User: The target is SoxZ, a thiosulfate oxidation carrier complex protein from Pleomorphomonadaceae.

Target sequence: MERPRLRLPERVRAGDVVPVRALLMHPMESGLRLGPDGGRVPRRIVYRIACSFEGEPLLVMDLEPGIAANPYVEFAFLARRSGTLTVVYTEDGGAETAVEAFIEVEA

Starting minibinder: QLKKLIRVKLQLFDPDKNKLKPKDGEYPPVLTIYLYADNSYYYEADEDYKEVAEKLVKQLLKFRQ

Computed backbone of the complex, before any changes:
């Protein structure tokens, strides 16, 4: 998998809703598309996006076929303390790629 | 009852509420969102997370692009 891109504020106040934007360049093959020879192109999707904050679970997304290529994900969470946000993508076959960012939270 | 195809299931957790988890269990989510293949959705959220859930639904609908 290519390296994910992650964007979020570097600094927020406690209790703020923090927007997170993540992009992974990925074909997201559903397993239903026909190739040039008339055969089905094999399924290859990211089926899980897992976000953790300081080693604790924050967000888990489970995906089924039918999500467009190069998934662009926007989500948000409530920030209460400083820490490292980690996003892990898992594709069919179990391969993983990850990206991290630190966010400073002011009281 | 008719089952809908799920396209996305999203669970959000609150690290501060993780201190309240059962002794031997996993953390409960503070909200869960299901986005279905027909772009309908359903969510359950703790009272103080309902506004967050509504924002997340709007962003998930963009995700299907």
């Amino acid at each position: 998998m290519e390296r994910p891109r992650l964007r979020l504020p570097e600094r927020v106040r406690a209790g703020d809703v923090v927007p997170v934007r993540a992009l992974l360049m990925h074909p997201m093959e559903s397993g239903l598309r026909l190739g040039p020879d008339g055969g089905r192109v094999p399924r290859r999707i990211v089926y899980r996006i897992a976000c953790s904050f300081e080693g604790e679970p924050l967000l888990v997304m489970d995906l089924e076929p039918g999500i467009a290529a190069n998934p662009y994900v926007e989500f948000a969470f409530l920030a209460r303390r400083s820490g490292t946000l980690t996003v892990v993508y898992t594709e069919d076959g179990g391969a993983e790629t990850a990206v991290e960012a630190f966010i400073e939270v002011e009281a | 009852q008719l089952k809908k195809l799920i396209r996305v299931k999203l669970q959000l957790f609150d690290p501060d509420k993780n201190k309240l988890k059962p002794k031997d269990g996993e953390y409960p989510p503070v909200l869960t969102i299901y986005l279905y293949a027909d772009n309908s959705y359903y969510y359950e959220a703790d009272e103080d997370y309902k506004e967050v859930a509504e924002k997340l639904v709007k962003q998930l609908l963009k995700f299907r692009q």

Expert: All structures and binding changes here are computed predictions, not measurements.

User: Round 1 makes L56Y and Q65I. Binder Leu56, in helix 2, rests on target Phe75, and loop residue Gln65 grazes target Ala68. Would they strengthen the grip?

Expert: Yes, predicted binding strengthens, making this the running best. Tyr56 keeps Phe75 and hydrogen-bonds to the target's Ala76 backbone. Ile65 covers target Met61, Leu63 and Ile67, partly replacing binder Phe63. Either the new bond or the nonpolar cover could be responsible.

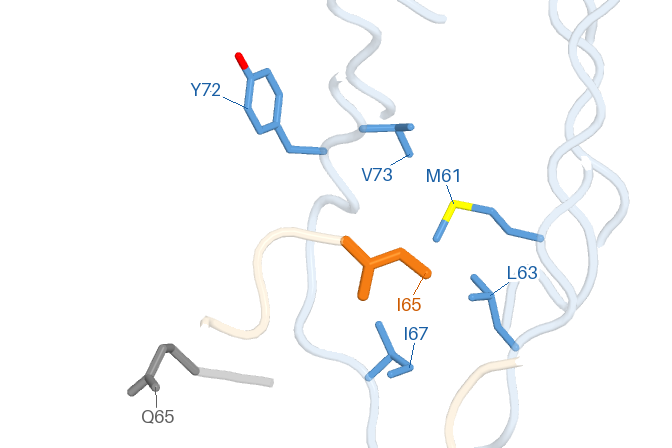
Q65I near target Met61, Leu63 and Ile67, with the old binder overlaid on the new pose (old side chain gray, new orange, target blue). Only one of the repeated predictions is pictured each time, with dashes for its possible hydrogen bonds; some don't hold up in repeat predictions, and the text doesn't count them.

User: Round 2 makes Q11L and F13M in strand 1. Gln11 pairs with target Val60 through the backbone; Phe13 pairs with Leu58 and touches Pro57 and Val60. Do they impair binding?

Expert: Yes, modelled binding is impaired. The strand slides two residues: Leu11 takes Phe13's place, and Met13 pairs with target Leu78. The original alignment seems preferable.

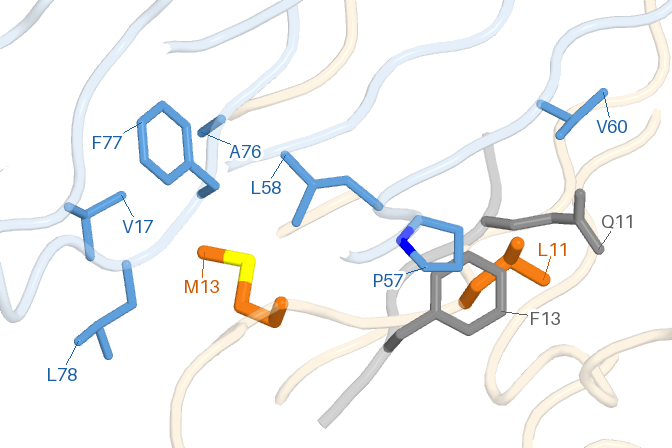
F13M and Q11L near target Pro57, Leu58 and Leu78, with the old binder overlaid on the new pose.

User: Binder Asp16, in helix 1, forms a salt bridge with target Arg80. If the running best acquires D16N in round 3, which way would binding move?

Expert: Downward, most likely. Asn16 still hydrogen-bonds to Arg80, but a neutral amide probably cannot replace the charge attraction.

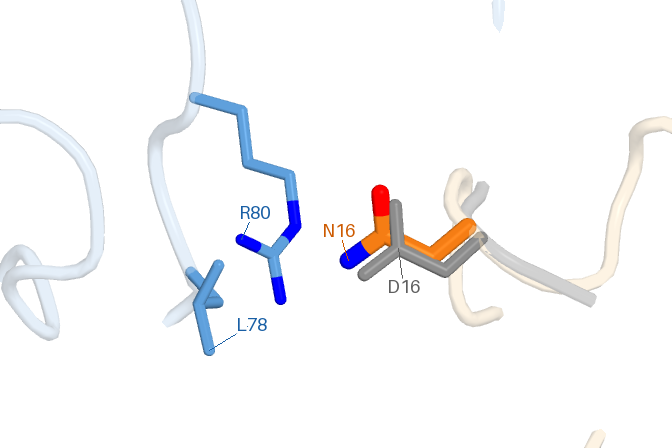
D16N beside target Leu78 and Arg80.

User: Round 4 pairs F13I with R64V. Binder Phe13 lies against target Pro57, Leu58 and Val60; loop residue Arg64 has no stable contact. These mutations would impair recognition. True?

Expert: True, predicted recognition falls sharply, and no reliable binding arrangement emerges. Losing the ring that covers the target's strand may matter, but neither mutation is isolated.

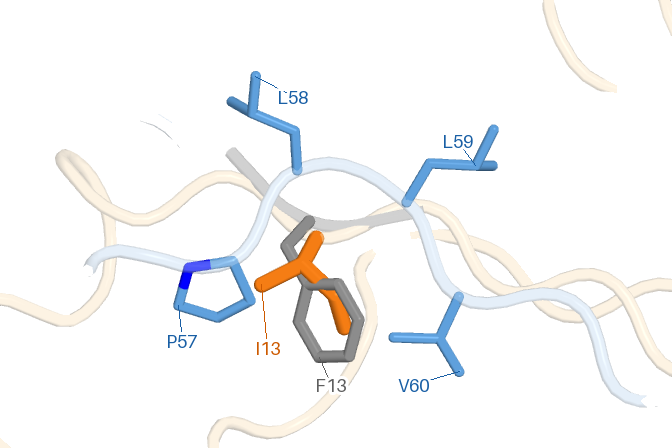
F13I overlaid on the earlier pose, near target Pro57, Leu58 and Val60.

User: Binder Tyr56 touches target Phe75 and bonds to the Ala76 backbone. In round 5, does Y56W weaken binding?

Expert: Yes, greatly, in the prediction. Trp56 touches target Leu59 and Phe75 but loses the hydrogen bond. A larger ring apparently cannot replace tyrosine's fit and hydroxyl.

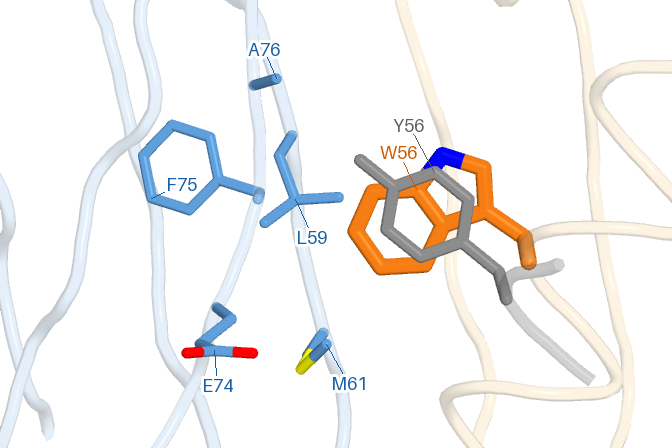
Y56W near target Leu59, Phe75 and Ala76.

User: Round 6 makes Q11N and F13N, where the binder's strand pairs with target Val60 and Leu58. Would binding suffer?

Expert: Yes, it is expected to suffer badly, with no dependable placement for the binder. Asparagine is a poor strand former and offers little nonpolar cover, so either mutation could contribute.

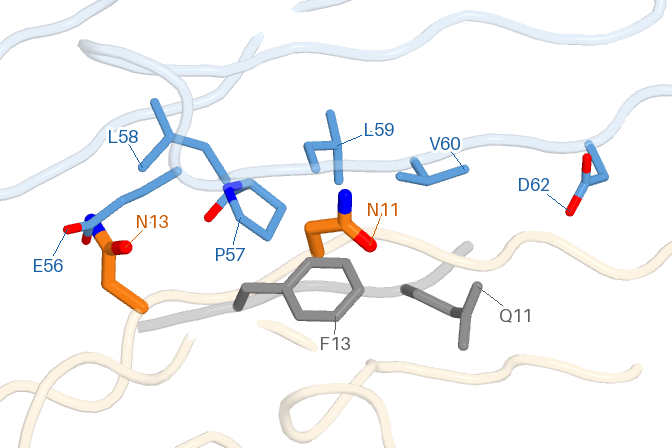
F13N and Q11N overlaid on the earlier pose, along target Pro57, Leu58 and Val60.

User: Round 7 makes R64I, at the binder loop position without a lasting contact. Would it strengthen the grip?

Expert: Yes, computed binding strengthens, and this becomes the running best. Ile64 takes over target Met61 and Ile67 from binder Ile65 and gains a backbone hydrogen bond with target Ala68. This greasy patch probably suits isoleucine better than charged arginine.

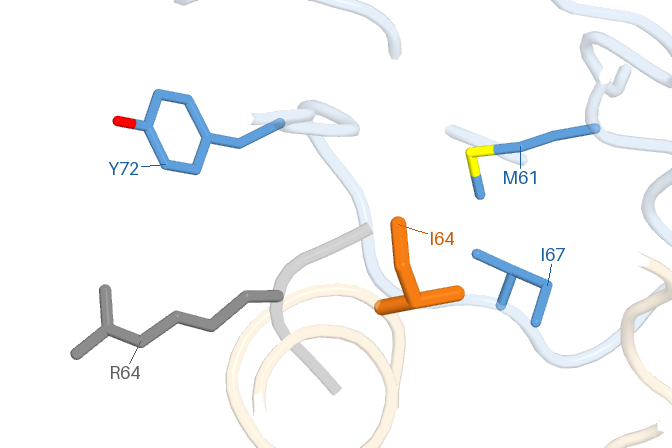
R64I near target Met61, Ile67 and Tyr72.

User: Round 8 makes D16G and I64R. Binder Asp16 bridges to target Arg80, while Ile64 holds Met61, Ile67 and Ala68. Is binding impaired?

Expert: Yes, the prediction worsens. Gly16 only brushes Arg80, and Arg64 skims target Gly66 and Ala68. Binder Asp14 picks up the salt bridge, apparently without making up for the losses.

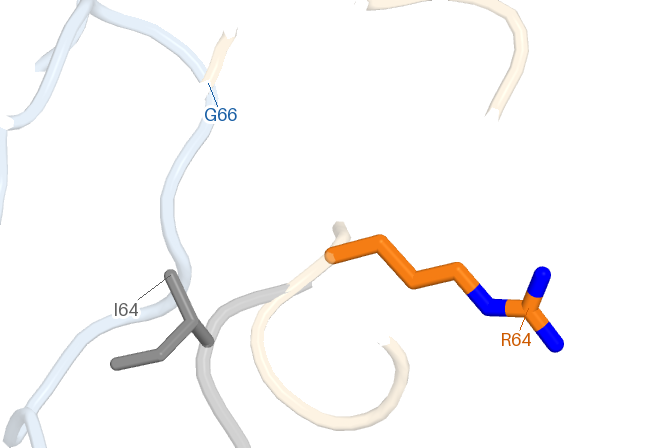
I64R near target Gly66, with the old binder overlaid on the new pose.

User: Binder Leu12, in strand 1, lightly touches target Leu58 and Leu59. Which way would L12V move binding in round 9?

Expert: Probably nowhere; the prediction stays about flat, so Leu12 remains. Val12 makes the same light contact, and a few nonpolar contacts appear elsewhere. Either aliphatic side chain seems adequate.

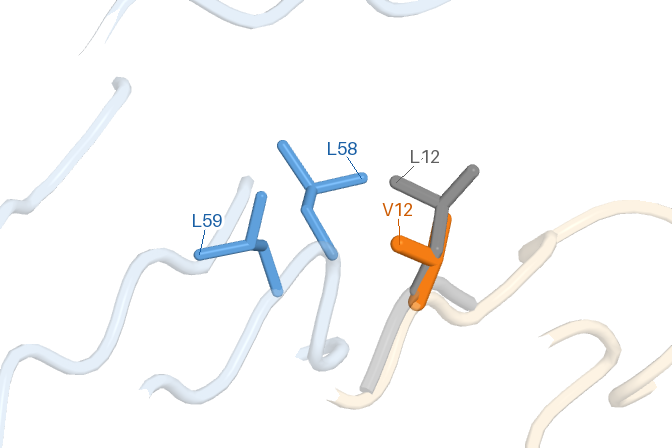
L12V beside target Leu58 and Leu59.

User: Binder Gln59, in helix 2, touches target Glu74 and hydrogen-bonds to its backbone. Round 10's Q59K would impair recognition. True?

Expert: Not true; modelled recognition stays roughly steady, and Gln59 is retained. Lys59 swaps the hydrogen bond for a salt bridge with Glu74, plausibly an even trade.

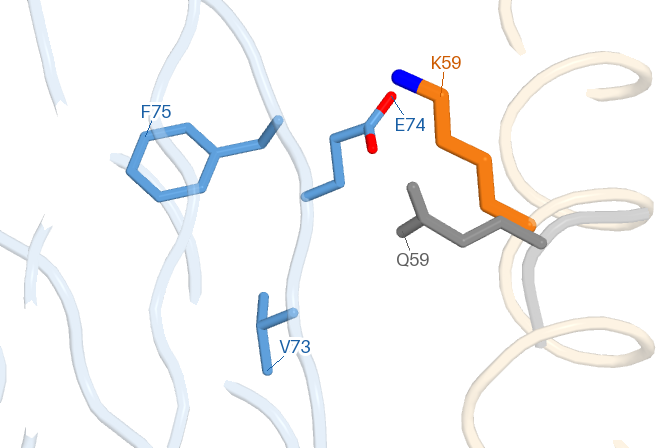
Q59K near target Val73, Glu74 and Phe75.

User: Round 11 makes Y56I, replacing the tyrosine that meets target Phe75 and Ala76. Does it weaken binding?

Expert: Yes, predicted binding drops steeply. Ile56 makes no persistent contact, and binder Ile64 loses its bond to target Ala68. Leucine reached Phe75, so isoleucine's branching near the backbone may be a problem, besides the missing hydroxyl.

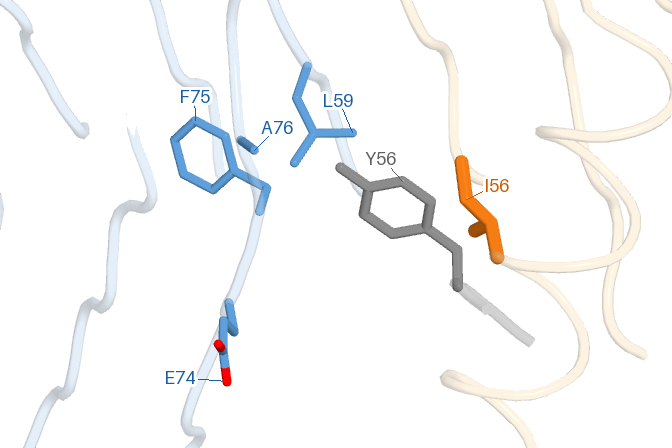
Y56I near target Leu59, Phe75 and Ala76.

User: Round 12 makes P15L and F63M. Binder Pro15, in helix 1, touches target Leu58; Phe63, in helix 2, touches target Tyr72. Would binding suffer?

Expert: No, it is predicted to improve, and both join the running best. Leu15 reaches target Phe53, Glu56, Leu58 and Phe77. Met63 covers target Met61 and Ile67 and takes over the Ala68 backbone bond from binder Ile64, while Ile65 bonds to target Gly66. Better nonpolar packing at either site could explain the gain.

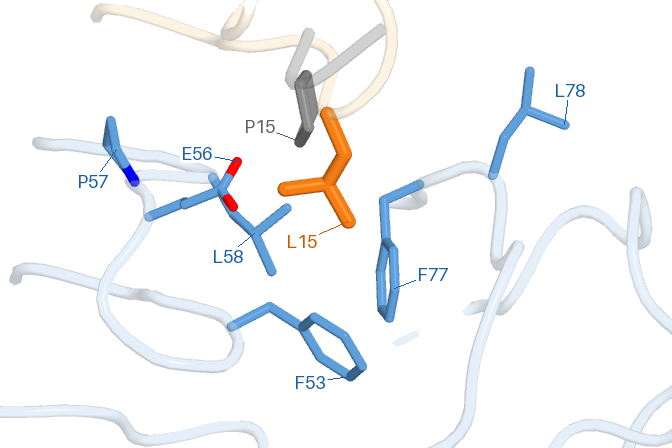
P15L among target Phe53, Glu56, Leu58 and Phe77.

User: Round 13 makes F13W and L60V. Binder Phe13 sits on target Pro57 and Leu58; Leu60, in helix 2, grazes target Met61. Would they strengthen the grip?

Expert: No, the modelled grip weakens. Trp13 extends to target Leu59 and Val60, and Val60 of the binder still grazes Met61, but binder Asn18 and Tyr27 lose target Pro57. The bulky ring may displace them, or valine may unsettle the helix.

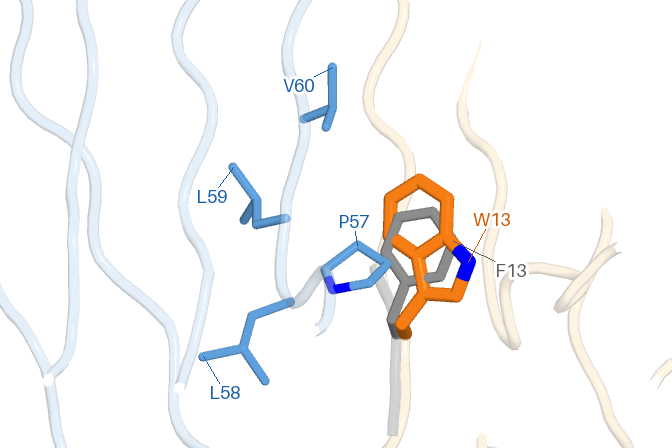
F13W along target Pro57, Leu58, Leu59 and Val60.

User: Round 14 makes L10Y and L12S in strand 1. Both leucines touch target Leu59, and Leu10 also meets Met61. Is binding impaired?

Expert: Yes, severely, by prediction, and the binder docks differently. Tyr10 keeps Leu59 and bonds to the target's Ala76 backbone, while Ser12 pairs with target Leu58. The leucines probably help seat the strand.

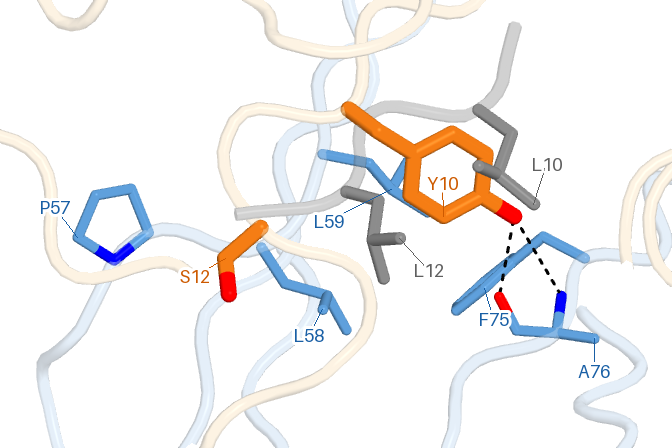
L10Y and L12S near target Leu58, Leu59 and Ala76, with the old binder overlaid on the new pose.

User: Binder Leu15 nestles among target Phe53, Glu56, Leu58 and Phe77. Where would L15E send binding in round 15?

Expert: Far downward, most likely; the prediction finds no convincing complex. Glutamate would bury a charge among nonpolar groups beside acidic Glu56, probably a costly combination.

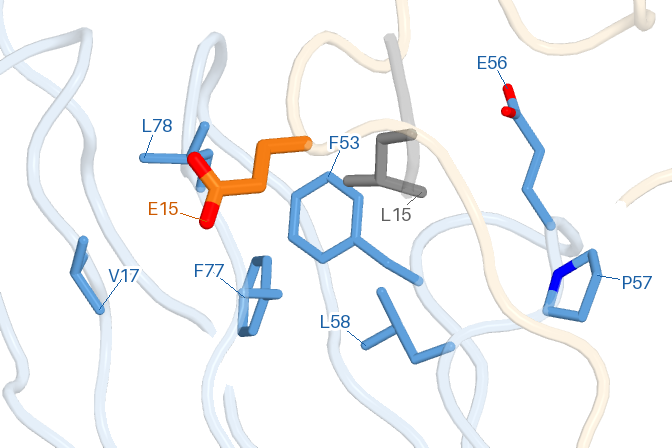
L15E overlaid on the earlier pose, near target Phe53, Glu56, Leu58 and Phe77.

User: Round 16 makes V8A and L60A. Binder Val8, in strand 1, touches target Leu63, and Leu60 brushes target Met61. They would impair recognition. True?

Expert: True, computed recognition falls drastically, leaving the binder's position uncertain. Shrinking both side chains may hollow out the interface or the binder's own core.

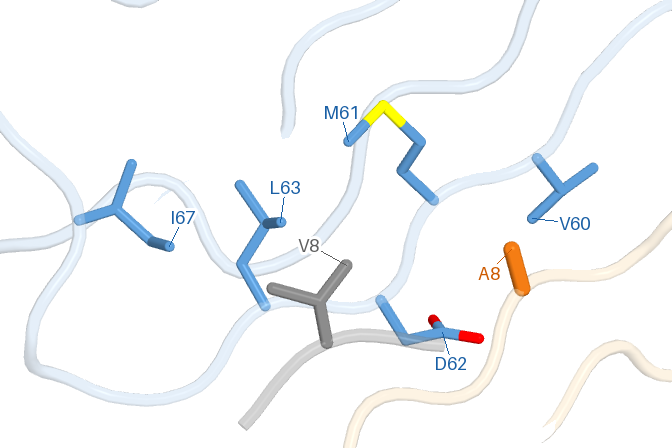
V8A overlaid on the earlier pose, near target Met61, Leu63 and Ile67.

User: Which design ranks best overall, and what does this target want?

Expert: The round 12 design, carrying P15L, L56Y, F63M, R64I and Q65I, is predicted to bind far better than the start.

Its sequence is: QLKKLIRVKLQLFDLDKNKLKPKDGEYPPVLTIYLYADNSYYYEADEDYKEVAEKYVKQLLKMII

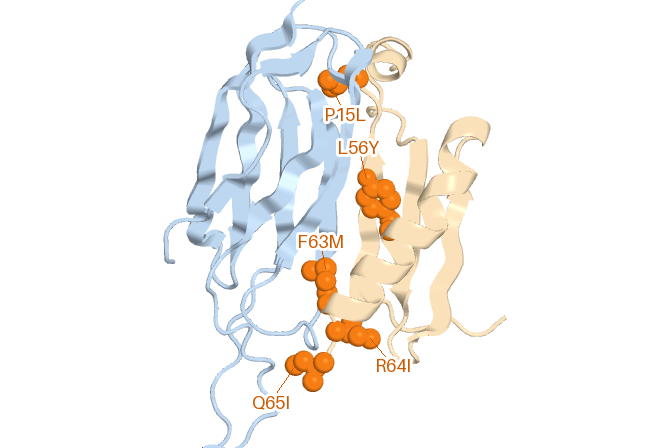
The final complex, with the target pale blue, the binder pale orange and changed side chains as orange spheres.

The predictions favor a binder strand whose residues 7, 9, 11 and 13 pair with the backbone of target Glu64, Asp62, Val60 and Leu58. Nonpolar binder Val8, Leu10, Leu or Val at 12, and Phe13 line that strand.

Around it, they favor binder Leu15 against target Phe53 and Phe77, Asp16 opposite target Arg80, Tyr56 at target Phe75 and Ala76, and Gln or Lys at 59 facing target Glu74. Nonpolar binder residues at 63 to 65 suit the patch around target Met61 and Ile67, though which ones touch it varies.

They disfavor glutamate at binder position 15, neutralizing 16, and tryptophan or isoleucine at 56. Replacing Phe13, making the strand's leucines more polar and shrinking Val8 and Leu60 also look risky, although those mutations came only in pairs.